Antibody replacements against the glycerol operon regulatory protein

The target is the glycerol operon regulatory protein of Micrococcaceae, possibly just one domain of it. The binder is an antibody Fv, with residues numbered sequentially along each chain.

Target sequence: MTEPRRSSVQSVERALALIEVVASRGGAATLSELSSVTDLPAATVHRLLRTLITSGYLVQMQDRRYGLSDKLVPIGDAAARRNRL

Starting antibody: VH: QVQLQESGPGLVKPSETLSLTCTVSGGSLSDYRWSWIRQPPGKGLEWIGYINYDEVAKYNPSLKSRVTISVDTAKNQFSLNLNSVTAADTAVYYCAREPNPLLPAPGEESGLDVWGQGTPVTVSS VL: DIVMTQSPLSLPVTPGEPASMSCRSSQSLLGYFGNNYLDWYLQKPGQSPQLLIYLGSNRASGVSDRFSGSGSGTNFTLKISRVEAEDVGVYYCMQSVQRPFTFGPGTKVDIK

Here is the predicted structure of the unmutated complex.
């Protein structure tokens, strides 16, 4: 029996990938685009998006796209402040 | 370590279906994309498609109407079916694996990092 | 589809000397996380391809440090600092930034 692959939290990796894909597409993406880029089933992507929305990292837009939340601005600012030392 | 081995008939008649299987040993199917690539005699490499553990498959549009890739997790295998073959489908067929390119783990390779030895397939009457 | 080209198509080499080859793409290979989705593979005579370089410049496990990859966007270079007889074969570049994934036509490296 082979040893399992390194331990990781897959749903965290997938959720972070979704944020990165949305960012790379100008800050908004459709469910179809997200599923296609990540090679994840649409139902899986939808569940992850729901969590990201309830956690305040993404928003659902009127045109059914998923956008980056303004919550990310202060997070990025904090990261930038680290570099000014 | 992880090894891939192609199997299937080496001779297929025109208009029939080419069926190949790749057996994965020394590792799990999860966390990777499982690819088929072919090389006609004396020619370069052509990507056919891949499948992942979640059964999401993507195909080269040039073959999309004729190709199906499937995975059998119980047997630790993935398979290629190519319908309605012609002499143009004569090639060496390779299976290969690649990690997820969106979030490669620190220290993990990317790209088609493990290949099978290849299985020649001839389409002839 | 992204068209990959390689030059030269044939590269005669002398053992002990450096060698260099290029790969160009019809579109930028710069993708997510700032990575260039360009790999290099070597197919030795009678063998399957083997991964040499991934993401533009990273050597695969077990690959000699004589090999180096560089470049960005649409123009990439593979260098061999000192050619050895075992380096003969066909070198392919491949892009994986968008489907369908496409290979270059190959650079055939032979000893002079």
């Amino acid at each position: 029996m082979t040893e399992p692959r390194r331990s990781s939290v897959q749903s965290v990796e997938r959720a972070l990938a979704l944020i990165e894909v949305v960012a790379s597409r100008g800050g908004a993406a459709t469910l179809s685009e997200l599923s296609s880029v990540t090679d994840l089933p649409a139902a899986t992507v939808h569940r992850l998006l729901r969590t990201l929305i309830t956690s305040g990292y993404l928003v659902q837009m009127q045109d059914r796209r998923y956008g980056l939340s303004d919550k990310l601005v202060p997070i990025g600012d904090a990261a930038a402040r680290r570099n000014r030392l | 370590q992880v090894q891939l081995q192609e199997s299937g008939p080496g001779l297929v008649k025109p208009s029939e279906t080419l069926s190949l299987t790749c057996t994965v040993s020394g590792g799990s199917l999860s966390d990777y994309r499982w690819s088929w690539i072919r090389q006609p005699p004396g020619k370069g490499l052509e990507w056919i498609g891949y499948i992942n553990y979640d059964e999401v498959a993507k195909y080269n549009p040039s073959l999309k109407s004729r190709v199906t890739i499937s995975v059998d997790t119980a047997k630790n295998q993935f398979s290629l079916n190519l319908n309605s073959v012609t002499a143009a489908d004569t090639a060496v067929y390779y299976c290969a694996r690649e990690p997820n390119p969106l979030l490669p783990a620190p220290g993990e390779e990317s790209g088609l990092d493990v290949w099978g030895q290849g299985t020649p397939v001839t389409v002839s009457s | 589809d992204i068209v990959m080209t390689q030059s030269p198509l044939s590269l005669p080499v002398t053992p002990g000397e450096p060698a260099s080859m290029s790969c160009r793409s019809s579109q930028s290979l710069l993708g997510y996380f700032g990575n260039n989705y360009l790999d290099w593979y070597l197919q030795k005579p009678g063998q399957s391809p083997q991964l040499l370089i991934y993401l533009g410049s990273n050597r695969a496990s077990g690959v000699s440090d004589r090999f180096s990859g560089s470049g960005s966007g649409t123009n990439f270079t593979l260098k061999i600092s000192r050619v050895e007889a075992e380096d003969v074969g066909v070198y392919y570049c491949m892009q994986s930034v968008q489907r369908p994934f496409t290979f270059g036509p190959g650079t055939k490296v032979d000893i002079k």

The site on the target covers a helical stretch from Q10 to R25, helical residues S35 to T38, and loop residues R5, R6 and D39 to P41. It mixes charged side chains with nonpolar ones such as V21, V37 and L40. Every structure and binding outcome here is a computer prediction, and none has been measured.

Each mutant is made from the current lead and compared with it. The first lead is the starting antibody.

1. Is binding to the target worse or better with heavy-chain L103S? Prediction: much worse. This leucine, in the third heavy-chain loop (CDR-H3), only grazes target E13 and A17. With a small, polar serine there, the antibody has no reliable modelled position on the target. Such light contacts hardly explain the loss, so the leucine may also help shape the loop.

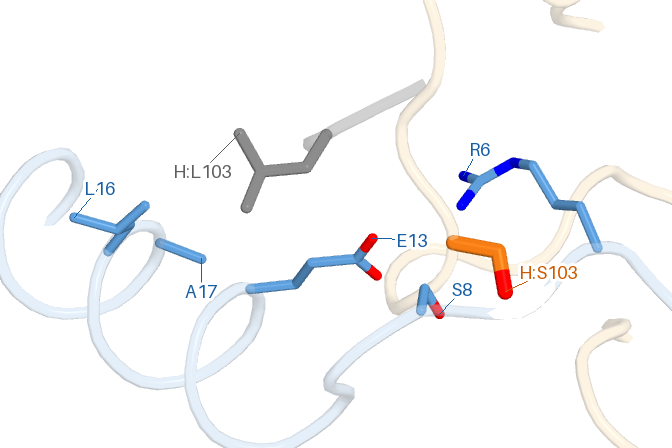
Heavy-chain L103S overlaid on the earlier pose near target E13, L16 and A17, with the old side chain gray, the new one orange and target residues blue. Only one of the repeated predictions is pictured each time, with dashes for its possible hydrogen bonds; only those that persist from model to model count as bonds in the text.

2. Relative to the current lead, would heavy-chain P106H be expected to raise or lower binding? Prediction: lower it sharply. The CDR-H3 proline makes no lasting contact with the target, yet the histidine mutant cannot be placed with confidence. Contacts offer no explanation. Proline restricts the backbone, and the loop in this particular design may depend on that.

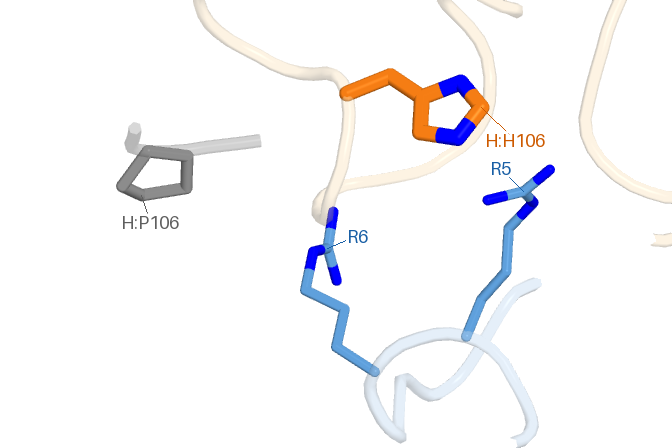
Heavy-chain P106H overlaid on the earlier pose, with target R5 and R6.

3. Does heavy-chain D54E weaken binding? Prediction: no, it strengthens it. The aspartate in CDR-H2 rests against target P41. Glutamate keeps that contact and adds a salt bridge to target R14, probably because its extra methylene carries the negative charge within reach. The antibody also shifts, and light-chain Y32 gains a hydrogen bond to target R25. This mutant becomes the current lead.

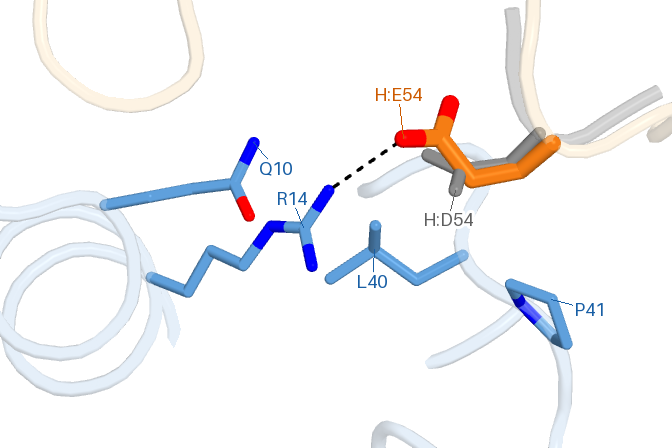
Heavy-chain D54E, with target Q10, R14, L40 and P41.

4. Is the mutant with heavy-chain K58R and P106H and light-chain F33Y the better binder? Prediction: no, it is comparable. In CDR-H2, heavy-chain K58 only brushes target S36 and D39, whereas arginine forms a salt bridge with D39 and a hydrogen bond to the backbone of target S35. Heavy-chain position 106 stays out of steady contact, and light-chain position 33 in CDR-L1 lies against target E20 with either ring.

The new bonds bring no net gain, and the lead is unchanged. P106H, so costly in the starting antibody, is tolerated in this company.

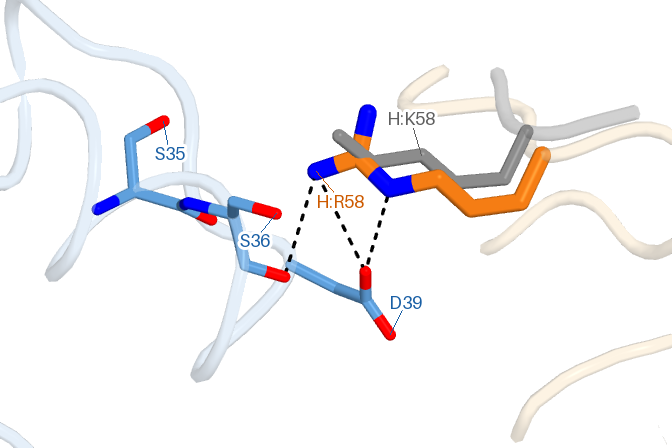
Heavy-chain K58R, with target S35, S36 and D39.

5. Does heavy-chain L102K hurt or help binding? Prediction: it hurts badly. In the current lead, this CDR-H3 leucine nestles against target R14 and T38. The lysine mutant has no dependable pose. A likely reason is that it swaps a nonpolar contact for a positive charge, close to the already positive target R14.

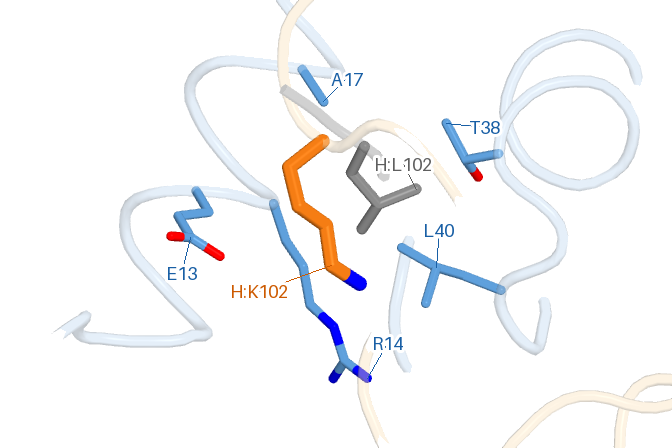
Heavy-chain L102K, with target R14, A17, T38 and L40.

6. Is binding worse or better with heavy-chain D31P and L103T plus light-chain S61G? Prediction: far worse. Beforehand, heavy-chain D31 in CDR-H1 sits against target R5, heavy-chain L103 meets target L16, and light-chain S61 in CDR-L2 has no stable contact. Afterwards, the complex cannot be modelled with confidence.

Proline removes a negative charge beside an arginine, and threonine offers less nonpolar surface than leucine. Either could matter, but the effects of the three replacements cannot be separated.

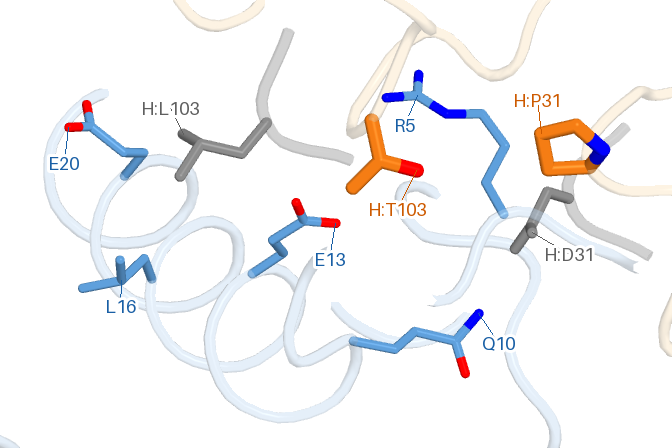
Heavy-chain L103T and D31P, with target R5, Q10, E13 and L16.

7. Would heavy-chain L103S, now made in the lead carrying D54E, be expected to raise or lower binding? Prediction: lower it steeply. Here the leucine makes a nonpolar contact with target L16, and serine again leaves the antibody without a trustworthy placement. The same result in two backgrounds suggests that this position needs leucine's bulk or hydrophobicity, whichever target residue is nearest.

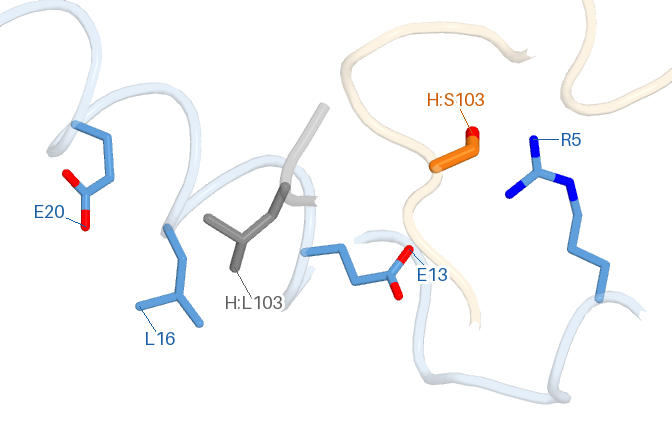
Heavy-chain L103S overlaid on the earlier pose, with target E13, L16 and E20.

8. Does heavy-chain E54I weaken binding? Prediction: yes, severely. Glutamate pairs with target R14 while leaning on target P41, and with isoleucine no convincing pose emerges. An uncharged, branched side chain cannot make the salt bridge. Since even the shorter aspartate supports a pose, an acidic group seems to suit this spot much better.

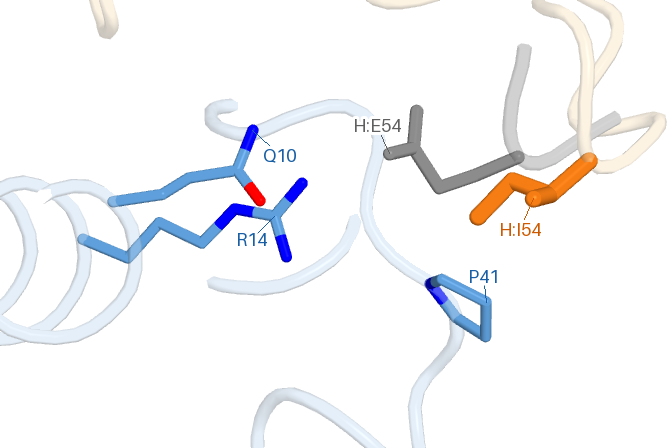
Heavy-chain E54I, with target Q10, R14 and P41.

9. Is the mutant with heavy-chain N100H, L103G and S110Y the better binder? Prediction: no, it is much worse. All three positions lie in CDR-H3. In the lead, N100 lightly touches target T38 and D39, L103 contacts target L16, and S110 makes no persistent contact. The mutant's position on the target is uncertain.

Glycine strips away the leucine side chain and loosens the backbone, which would fit the serine results. The two larger side chains arriving with it could also contribute.

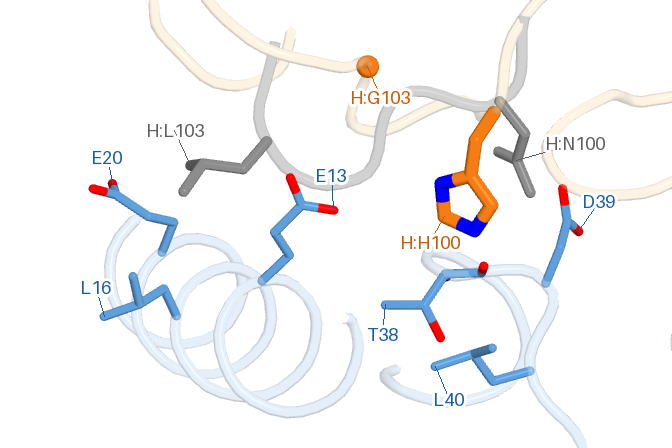
Heavy-chain L103G and N100H overlaid on the earlier pose, with target L16, T38, D39 and L40.

10. Does heavy-chain V56R hurt or help binding? Prediction: it hurts greatly. This CDR-H2 valine fits against target D39, L40 and P41. Arginine could in principle pair with that aspartate, but the mutant yields no reliable complex. The space probably suits a compact nonpolar side chain and leaves too little room for a long, charged one.

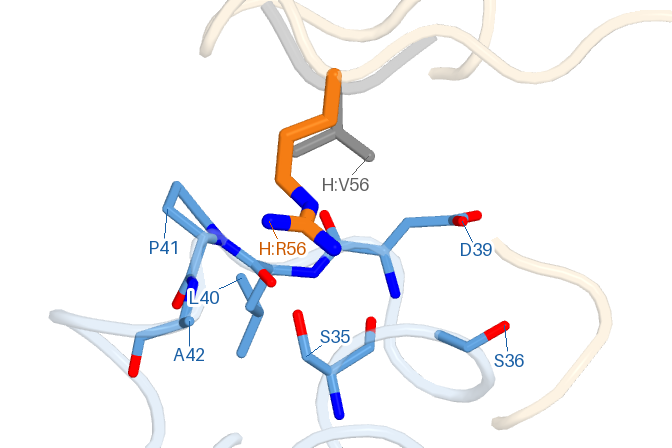
Heavy-chain V56R overlaid on the earlier pose, with target D39, L40 and P41.

11. Is binding worse or better with heavy-chain K58R, P104L and P106H? Prediction: better. Arginine again turns the faint contact at position 58 into a salt bridge with target D39. In CDR-H3, position 104 goes from no steady contact to skimming target R6, while position 106 still has none.

The antibody settles differently. Heavy-chain D31 gains a hydrogen bond to target Q10, and heavy-chain N100 gains one to the backbone of target T38. Heavy-chain L103 now meets target L40, while heavy-chain V56 loses L40 and heavy-chain L102 loses T38.

Removing two prolines may let the loop adopt a better shape. However, this mutant differs from the fourth both in having P104L and in keeping light-chain F33, so no single replacement earns the credit. All three are carried forward in the new lead.

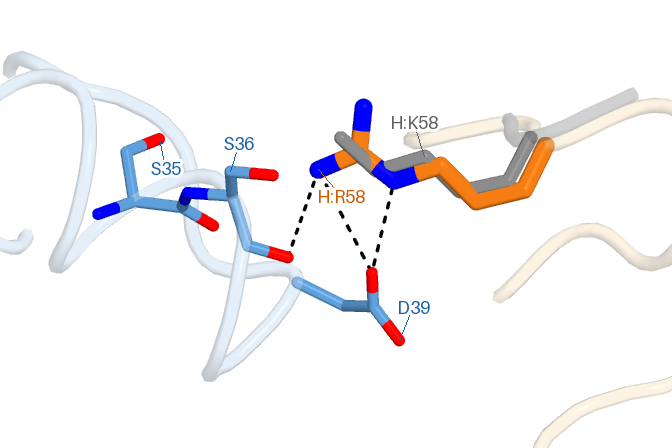
Heavy-chain K58R, with target S35, S36 and D39.

12. Would heavy-chain L103E with light-chain F33R and R99Y be expected to raise or lower binding? Prediction: lower it by a wide margin. In the lead, heavy-chain L103 lies against target L40, and light-chain F33 against target E20. Light-chain R99 in CDR-L3 forms a salt bridge with target D39 and hydrogen bonds to the side chain and backbone of target S36.

The mutant finds no well-defined pose. It puts charges in place of two nonpolar side chains and removes a well-connected arginine, and any of these changes could be responsible.

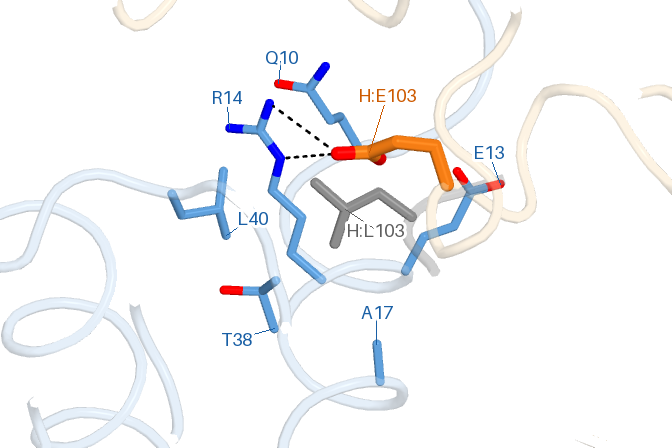
Heavy-chain L103E, with target E13, R14, T38 and L40.

13. Does heavy-chain L102I weaken binding? Prediction: no, it improves it. Leucine at this point contacts target V37, while isoleucine reaches both V37 and T38. The two are equally large and both nonpolar, but isoleucine branches nearer the backbone, which apparently fits this end of the target helix better. Together with the lysine result, this points to a nonpolar position where shape matters. The mutant takes over as the current lead.

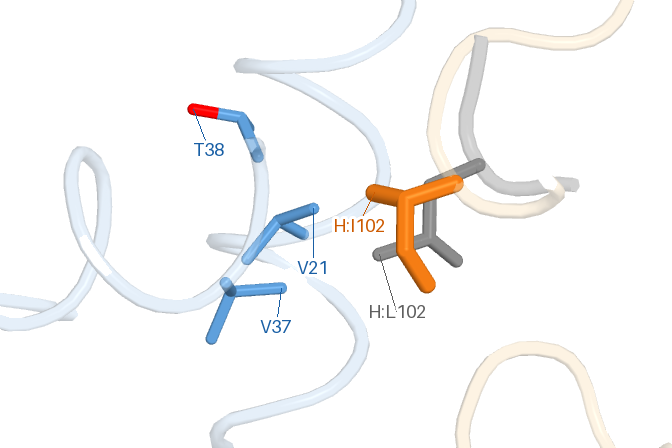
Heavy-chain L102I, with target V21, V37 and T38.

14. Is the heavy-chain E108G mutant the better binder? Prediction: no, it is about the same. The CDR-H3 glutamate forms salt bridges with target R5 and R6, and glycine gives up those contacts. Meanwhile heavy-chain D31 picks up a salt bridge with target R6, which may compensate. Charge pairs on a flexible protein end can also be worth less than they appear. The lead keeps E108.

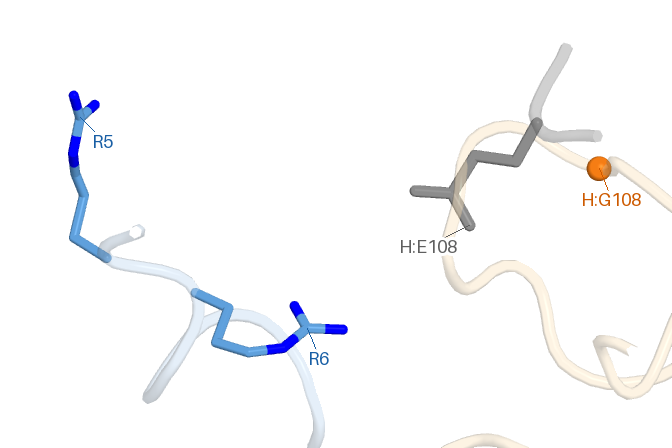
Heavy-chain E108G, with target R5 and R6.

15. Does heavy-chain L103I with light-chain F33Y and Y37M hurt or help binding? Prediction: it hurts considerably. Heavy-chain L103 rests on target T38 and L40, but isoleucine keeps no steady contact. Light-chain F33 touches target E20 and V21, and tyrosine retains only E20. Light-chain position 37 in CDR-L1 has no regular contact before or after.

Elsewhere, heavy-chain N100 loses its hydrogen bond to target T38, and heavy-chain E108 its salt bridge with target R6. Heavy-chain V56, R58 and I102 gain contacts with target L40, S35 and A17, respectively, evidently without making up the difference. Position 103 may need leucine's particular shape, although the light-chain replacements could share the blame.

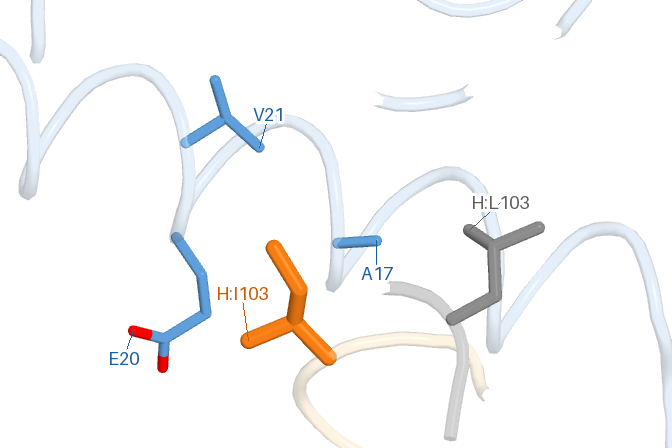
Heavy-chain L103I, with the old binder overlaid on the new pose, beside target A17, E20 and V21.

16. Is binding worse or better with heavy-chain E54F? Prediction: worse. Glutamate bridges to target R14 and touches target P41. Phenylalanine lies against target R14, L40 and P41 but cannot form a salt bridge. The broad ring may recover some of that loss through nonpolar contact, which would explain why the setback is milder than with isoleucine.

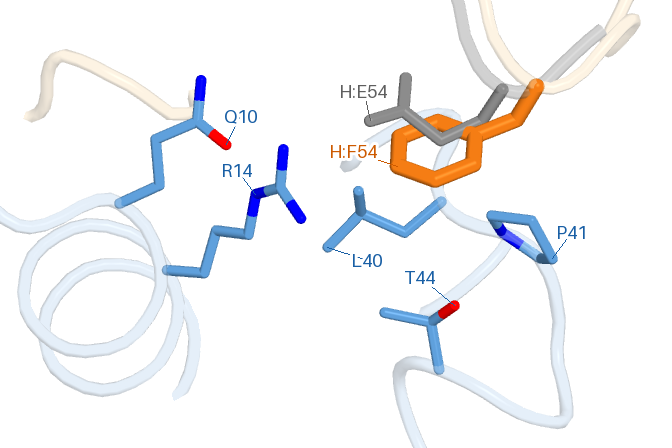
Heavy-chain E54F, with target R14, L40 and P41.

The best design overall is the thirteenth mutant, which carries heavy-chain D54E, K58R, L102I, P104L and P106H with the original light chain. It is predicted to bind far better than the starting antibody, and its modelled interface is moderately confident.

Final antibody: VH: QVQLQESGPGLVKPSETLSLTCTVSGGSLSDYRWSWIRQPPGKGLEWIGYINYEEVARYNPSLKSRVTISVDTAKNQFSLNLNSVTAADTAVYYCAREPNPILLAHGEESGLDVWGQGTPVTVSS VL: DIVMTQSPLSLPVTPGEPASMSCRSSQSLLGYFGNNYLDWYLQKPGQSPQLLIYLGSNRASGVSDRFSGSGSGTNFTLKISRVEAEDVGVYYCMQSVQRPFTFGPGTKVDIK

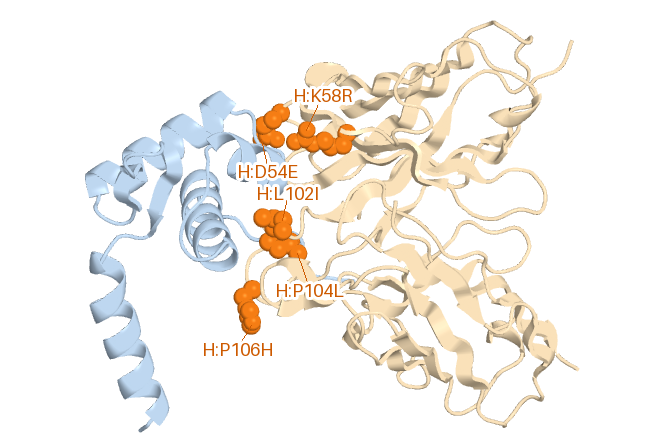
The final complex, with the target pale blue, the antibody pale orange and the side chains that differ from the start as orange spheres.

What does this target want from a binder? The predictions favor an interface centered on target D39, with positive charges and hydrogen-bond donors around it. Heavy-chain R33 and R58 and light-chain R99 supply salt bridges, and heavy-chain Y50 and N52 supply hydrogen bonds. Beside this cluster, the favored residues are glutamate at heavy-chain 54 to reach target R14 and a compact valine at heavy-chain 56 against target P41.

In CDR-H3, the predictions favor isoleucine at 102 against target V37 and T38, and leucine at 103 against target T38 and L40, with heavy-chain N100 bonding to the T38 backbone. Light-chain Y32 and F33 lay aromatic rings along the target helix from E20 to R25. Heavy-chain D31 and E108 face the target's N-terminal arginines, though E108 appears dispensable.

The changes to avoid are a long positive side chain at heavy-chain 56 or 102, a nonpolar replacement at heavy-chain 54, and loss of heavy-chain L103, since every mutant lacking it is predicted to bind much worse. Prolines in CDR-H3 call for care, because the computed effect of replacing one can depend on the rest of the design.